Biochemist: A tyrosine sits on a helix of our target, a PIN domain-containing protein from Sulfolobaceae, in a site that mixes hydrophobic and positively charged side chains. The binder is an 84-residue minibinder.

The target sequence is: MRKYILDANIIFQFFSGSPNVKKYLLNNDEKFVNAVNLSEFAYHYARKFGLRASSVKLNYLLTFINLVEIDKTLAEIASKIRLKYNLSLDDSFLIATAEVIEGIVVASDHELAERTAKDYNVEFIL

The starting binder is: SPEKEALLELLRKLFAAAASAIRQAKRYSRSGEDGEAMSRDLVSLAQEIIEEIRQAARSIFFRESELREYNRKMSEALRELAKV

How do they meet?

Structural biologist: Every structure and outcome here is a computed prediction, and none is a measurement. That tyrosine, target Tyr60, touches Leu14 and Ala17 on the binder's first helix and Leu45, Ile49 and Glu52 on its second. Binder Asp41, Glu48 and Glu52 form salt bridges with target Arg52, Lys57 and Lys22, respectively. Each step compares a binder mutation with the parent sequence, meaning the best design so far.

Biochemist: What does Leu10→Thr do in the first helix?

Structural biologist: It scores far below the parent sequence. The leucine rests against target Leu26, Asn27 and Phe64, whereas the threonine variant has no reliable predicted placement. A shorter, more polar side chain probably covers this largely hydrophobic patch poorly.

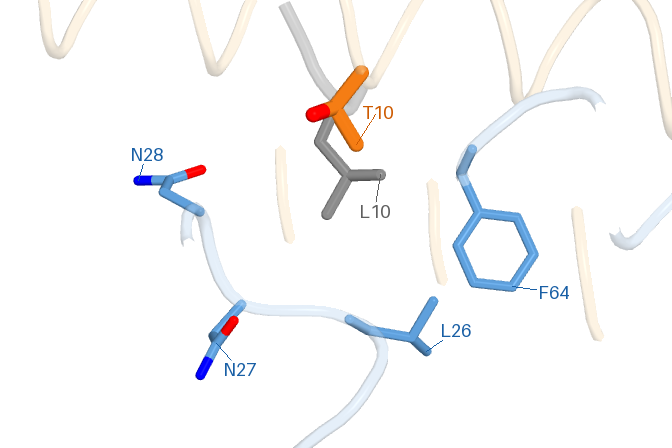
Leu10→Thr with target Leu26, Asn27, Asn28 and Phe64, showing the old side chain in gray, the new in orange and the target's residues in blue. Here and below, any dashes link polar atoms that lie close in one sampled model; the discussion ignores those that don't recur across predictions.

Biochemist: And Leu14→His, one turn along?

Structural biologist: That scores below the parent sequence. Binder Leu14 lies against the rings of target Tyr60 and Phe64, and with histidine the docking becomes uncertain. Its polar ring may be harder to bury there than leucine's hydrocarbon.

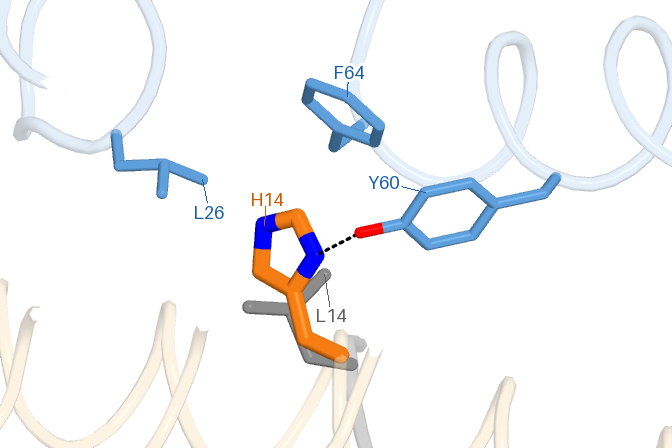
Leu14→His beside target Leu26, Tyr60 and Phe64.

Biochemist: What about Ala56→Val in the second helix?

Structural biologist: This scores far above the parent sequence and replaces it. Alanine only grazes target Leu26, while valine packs against it, and binder Lys13 also gains contact with target Phe64. The extra methyl groups plausibly fill a gap at the interface.

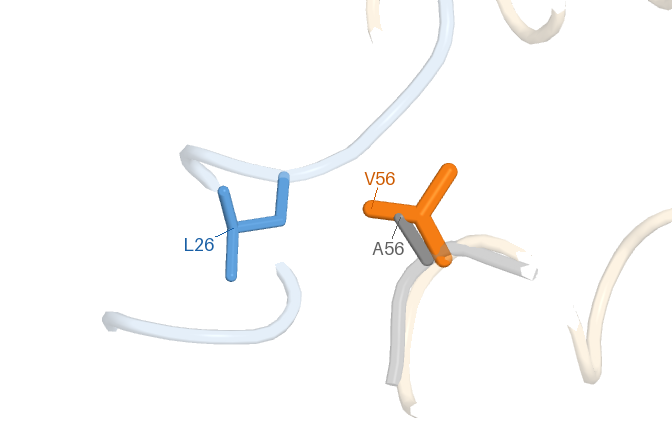
Binder Ala56→Val next to target Leu26.

Biochemist: How does Ser59→Gln fare, farther along that helix?

Structural biologist: It scores about level and is not kept. Serine has no consistent partner, while glutamine reaches the backbone of target Leu26 with a hydrogen bond. That bond may only repay the cost of displacing water and ordering a flexible side chain.

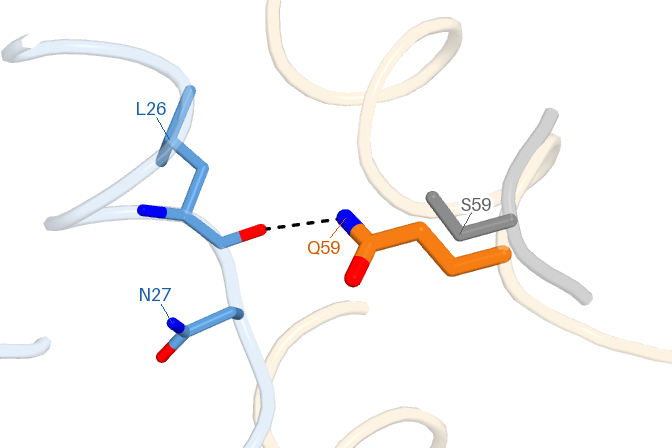
Ser59→Gln near target Leu26 and Asn27.

Biochemist: And Leu42→Tyr, toward the other end of that helix?

Structural biologist: The variant lands far below the parent sequence. Either side chain contacts target Val56, but binder Glu3 loses target Asn28, and binder Lys13 and Leu14 lose target Phe64. In this sequence, the larger ring seems to disturb how the first helix sits.

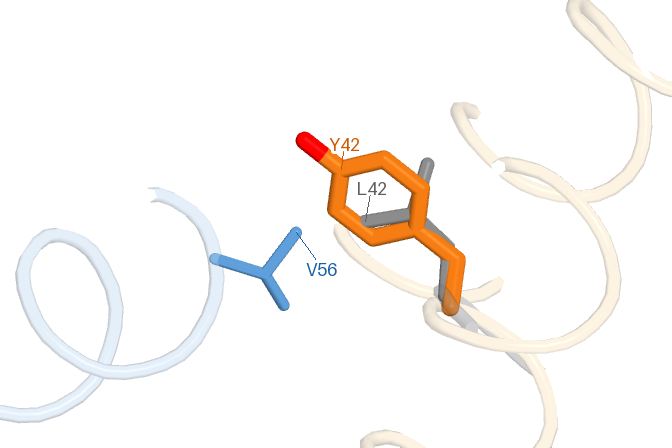
Leu42→Tyr beside target Val56.

Biochemist: What happens with Glu52→His in the second helix?

Structural biologist: It scores below the parent sequence. Glutamate touches target Phe14 and Leu26, pairs with Lys22 and hydrogen-bonds to Tyr60. Histidine keeps Leu26 and the Tyr60 bond and adds Phe64, but loses Phe14 and the salt bridge. The binder shifts, giving up first-helix contacts with target Asn27 and Asn28 while gaining others with target Thr63 and Val56. Binder Arg27 also approaches target Arg52, which probably repels it.

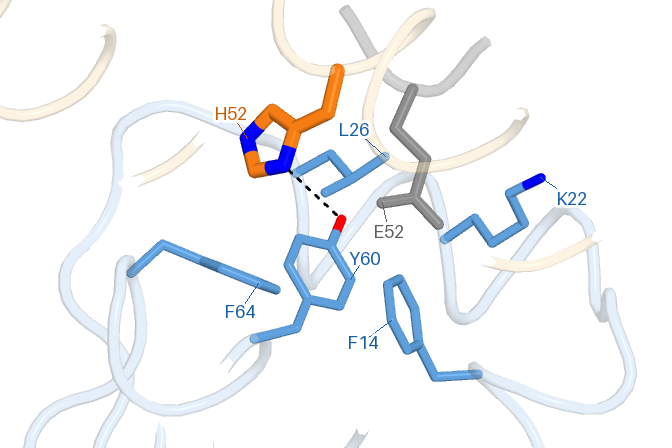
Glu52→His among target Phe14, Lys22, Leu26, Tyr60 and Phe64.

Biochemist: Back in the first helix, what of Leu14→Pro?

Structural biologist: That falls far below the parent sequence. Leucine's packing against target Tyr60 and Phe64 gives way to an unresolved arrangement. Proline lacks the backbone hydrogen that a helix needs, so it probably distorts the helix as well as shortening the side chain.

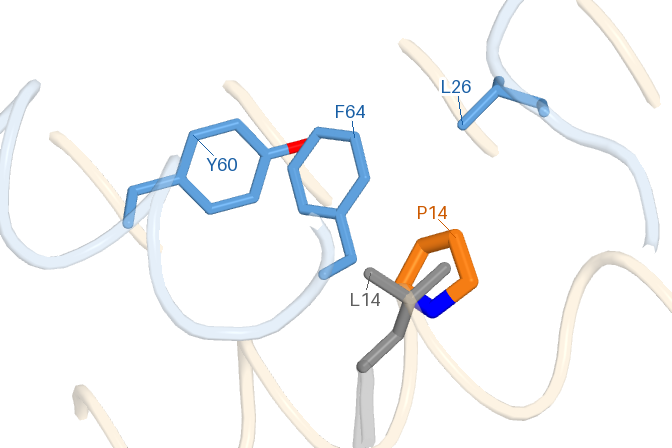
Leu14→Pro with target Leu26, Tyr60 and Phe64.

Biochemist: And Glu3→Pro, at the start of that helix?

Structural biologist: It too scores far below the parent sequence. Glutamate contacts target Asn28 in a loop, and the proline variant cannot be placed with confidence. Proline is often tolerated in a helix's first turn, so this contact does not readily explain so large a drop.

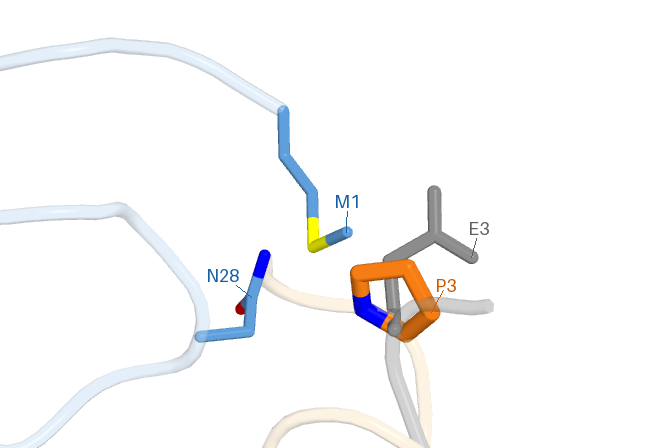
Glu3→Pro, laid onto the earlier design's pose, near target Met1 and Asn28.

Biochemist: How does Glu52→Val compare?

Structural biologist: It comes in far below the parent sequence. Valine merely brushes target Tyr60, and the binder adopts a different pose. Its side chain can replace neither the Tyr60 hydrogen bond nor the link to target Lys22, which likely help to orient the binder.

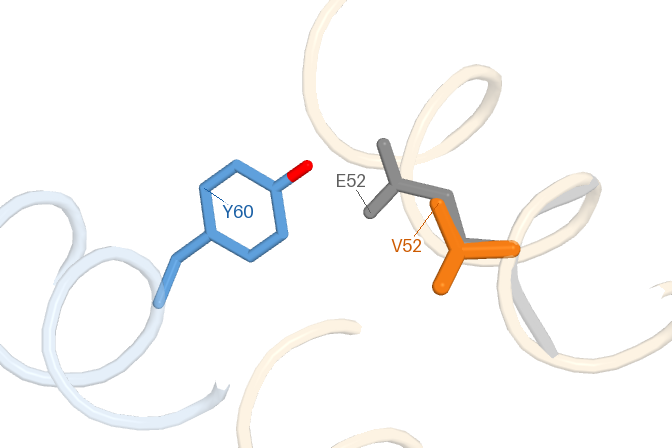
Glu52→Val near target Tyr60, with the old binder laid onto the new pose.

Biochemist: What does Leu42→Glu give?

Structural biologist: A score far below the parent sequence. Leucine covers target Val56, but with glutamate no dependable complex emerges. Pressing a carboxylate against valine would presumably strip away its water and offer no polar partner in return.

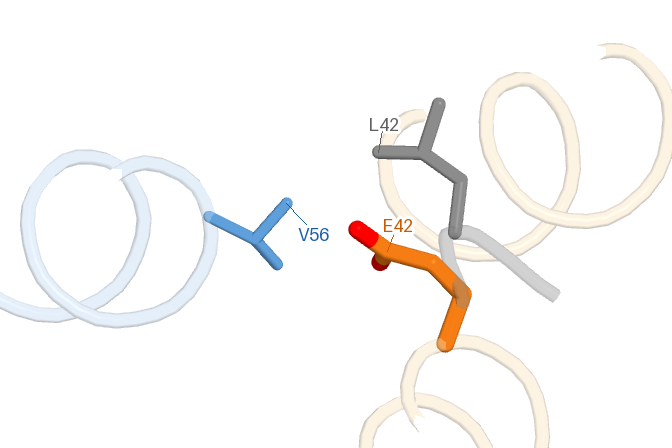
Leu42→Glu beside target Val56.

Biochemist: And Leu45→Trp, a turn away?

Structural biologist: This step also scores far below the parent sequence. Leucine spans target Val56 and Tyr60, while tryptophan leaves the binder's position in doubt. Both are hydrophobic, so the likely problem is the bulk and shape of the indole.

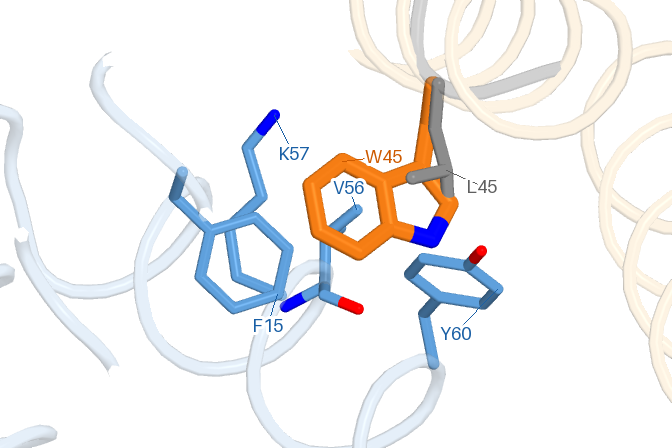
Leu45→Trp, laid onto the earlier design's pose, with target Phe15, Val56, Lys57 and Tyr60.

Biochemist: What about Lys73→Gln in the third helix?

Structural biologist: The score is essentially unchanged, and lysine stays. Neither residue makes lasting contact with the target, which probably explains why removing the charge matters so little.

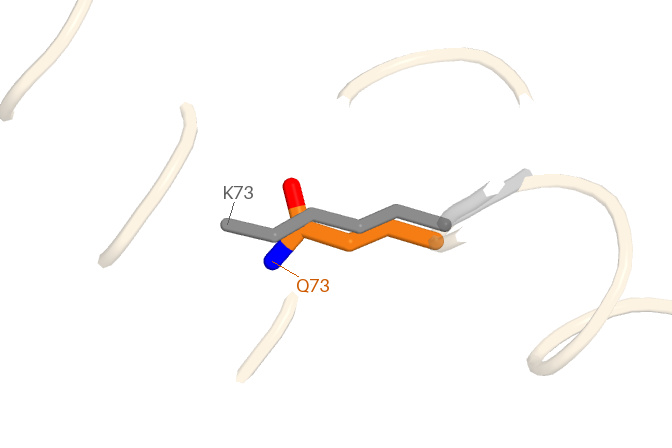
Lys73→Gln, with no target residue close enough to be drawn.

Biochemist: And Gln55→Glu in the second helix?

Structural biologist: It scores below the parent sequence. Glutamine skims target Lys22, Lys23 and Leu26, while glutamate skims only Lys22 and Leu26 and forms no salt bridge. Binder Val56 also loses its packing against target Leu26, which may account for the decline.

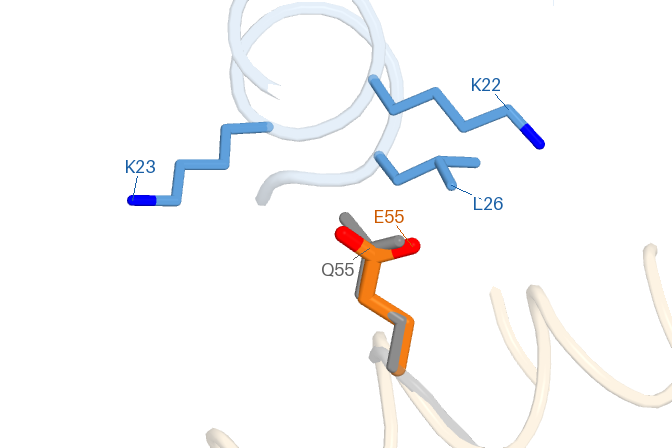
Gln55→Glu near target Lys22, Lys23 and Leu26.

Biochemist: Where does Glu52→Trp score?

Structural biologist: Far below the parent sequence. Glutamate's links to target Lys22 and Tyr60 are replaced by no trustworthy binding geometry. Tryptophan is probably too large for this spot, and it has no side-chain oxygen to offer the lysine.

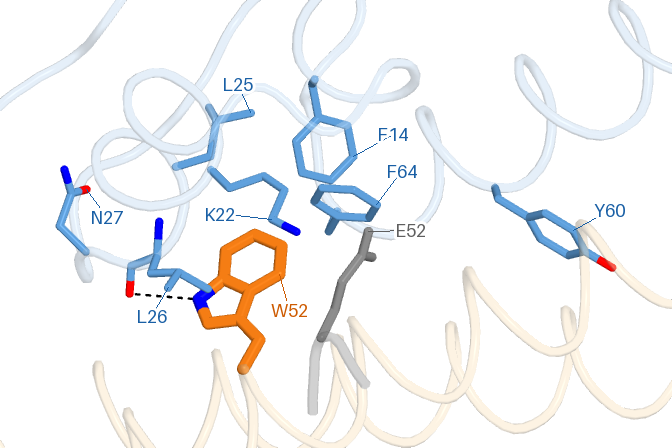
Glu52→Trp among target residues including Phe14, Lys22, Leu26, Tyr60 and Phe64.

Biochemist: And Glu52→Leu?

Structural biologist: Again the variant scores far below the parent sequence, and its placement is uncertain. Leucine is close to glutamate in size, which suggests that the missing polar bonds to target Lys22 and Tyr60 matter even without extra bulk.

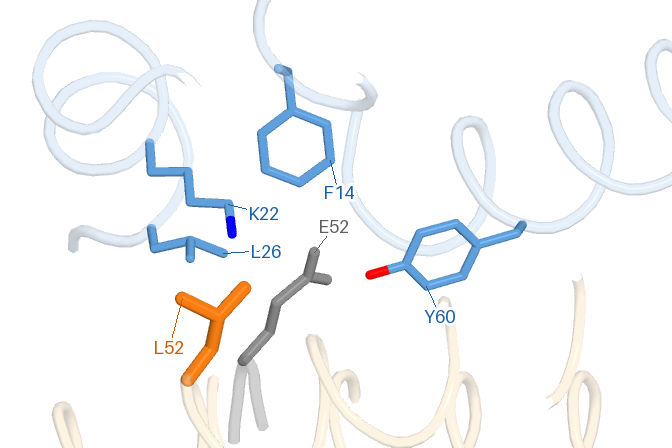
Glu52→Leu with target Phe14, Lys22, Leu26 and Tyr60.

Biochemist: And Glu52→Asn?

Structural biologist: It scores above the parent sequence and is carried forward with binder Val56. Asparagine hydrogen-bonds to both target Lys22 and Tyr60 and still touches Leu26, though no longer Phe14. The salt bridges from binder positions 52 and 48 to Lys22 disappear. This position therefore seems to need a compact polar group that engages both partners, with charge being optional. The contacts alone do not show why asparagine beats glutamate.

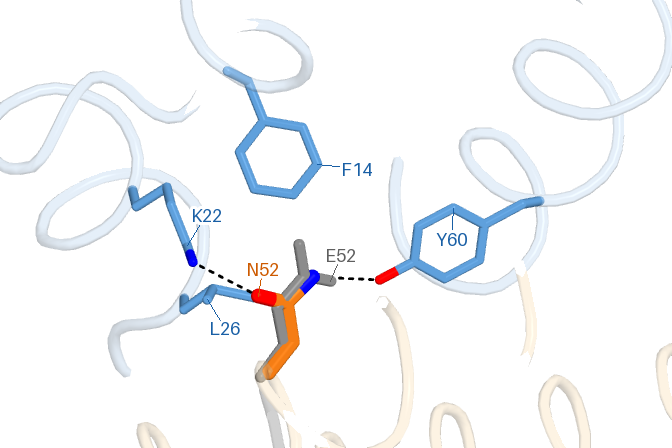
Glu52→Asn with target Phe14, Lys22, Leu26 and Tyr60.

Biochemist: What does Ser59→Gln do on this parent sequence?

Structural biologist: It scores about the same, so serine remains. Glutamine again bonds to the backbone of target Leu26 where serine has no regular contact, and binder Met38 gains contact with target Val56. Added contacts need not improve a design.

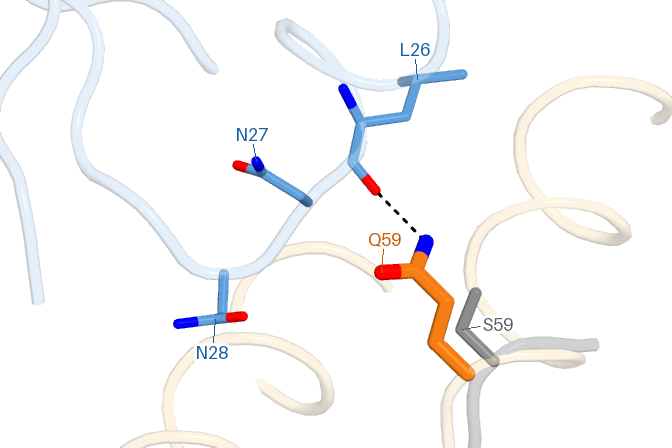
Ser59→Gln near target Leu26, Asn27 and Asn28.

Biochemist: And Leu42→Tyr on this parent sequence?

Structural biologist: This time it scores roughly level, and is not adopted. Tyrosine meets target Val56 as leucine does, now without losses along the first helix. The two parent sequences differ only at position 52, so asparagine there may help the interface accommodate the ring.

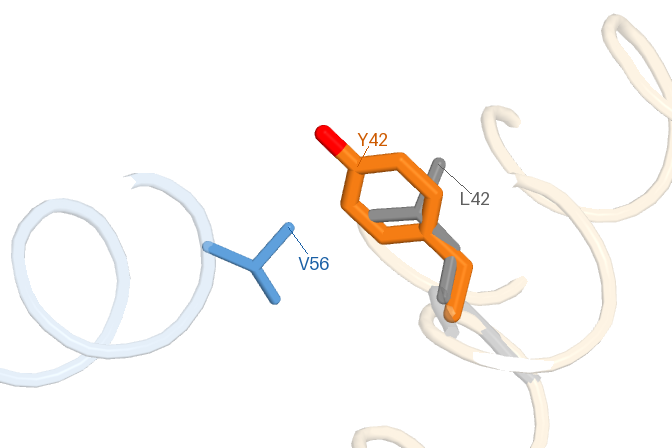
Leu42→Tyr next to target Val56.

Biochemist: How does Leu10→Val fare?

Structural biologist: It drops far below the parent sequence. Leucine reaches target Leu26 and Phe64, whereas valine meets Asn27 and Asn28 instead. Binder Glu3 and Ala6 lose their hold on target Asn28, and Ala6 on Met1, although binder Leu45 gains target Lys57. As with threonine, a short, beta-branched side chain apparently cannot reach the hydrophobic patch.

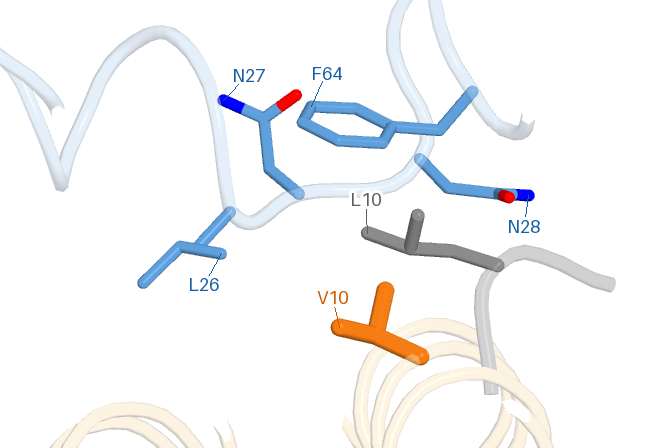
Leu10→Val with target Leu26, Asn27, Asn28 and Phe64.

Biochemist: Which design is best overall?

Structural biologist: The one carrying Glu52→Asn/Ala56→Val. It scores far above the start, and its interface is predicted with confidence.

Its sequence is: SPEKEALLELLRKLFAAAASAIRQAKRYSRSGEDGEAMSRDLVSLAQEIIENIRQVARSIFFRESELREYNRKMSEALRELAKV

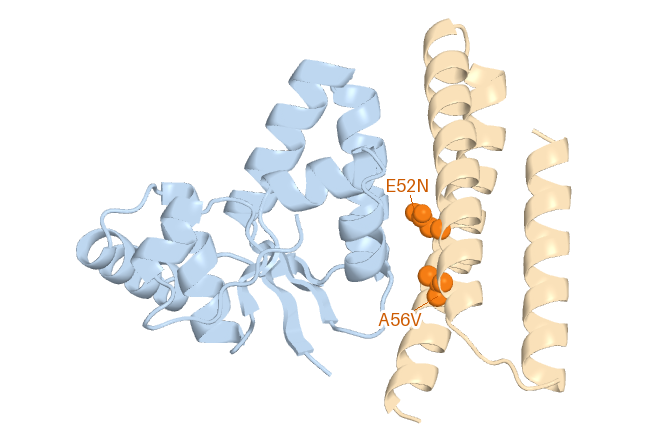
The whole final complex, with the target in pale blue, the binder in pale orange and the side chains of Glu52→Asn/Ala56→Val as orange spheres.

Biochemist: So what does this target want from a binder?

Structural biologist: The predictions favor two helices presenting well-fitted hydrophobic side chains: binder Leu10 against target Leu26 and Phe64, Leu14 against target Tyr60 and Phe64, Leu45 against target Val56 and Tyr60, and valine at binder position 56 against target Leu26. Binder position 42 should cover target Val56, with leucine safer than tyrosine. At binder position 52 they favor asparagine, bonding to target Lys22 and Tyr60. Binder Asp41 and Glu48 pair with target Arg52 and Lys57, though no step tests them directly.

The predictions disfavor short side chains at binder position 10, histidine at 14, proline at 3 or 14, glutamate at 42 or 55, tryptophan at 45, and histidine or hydrophobic residues at 52.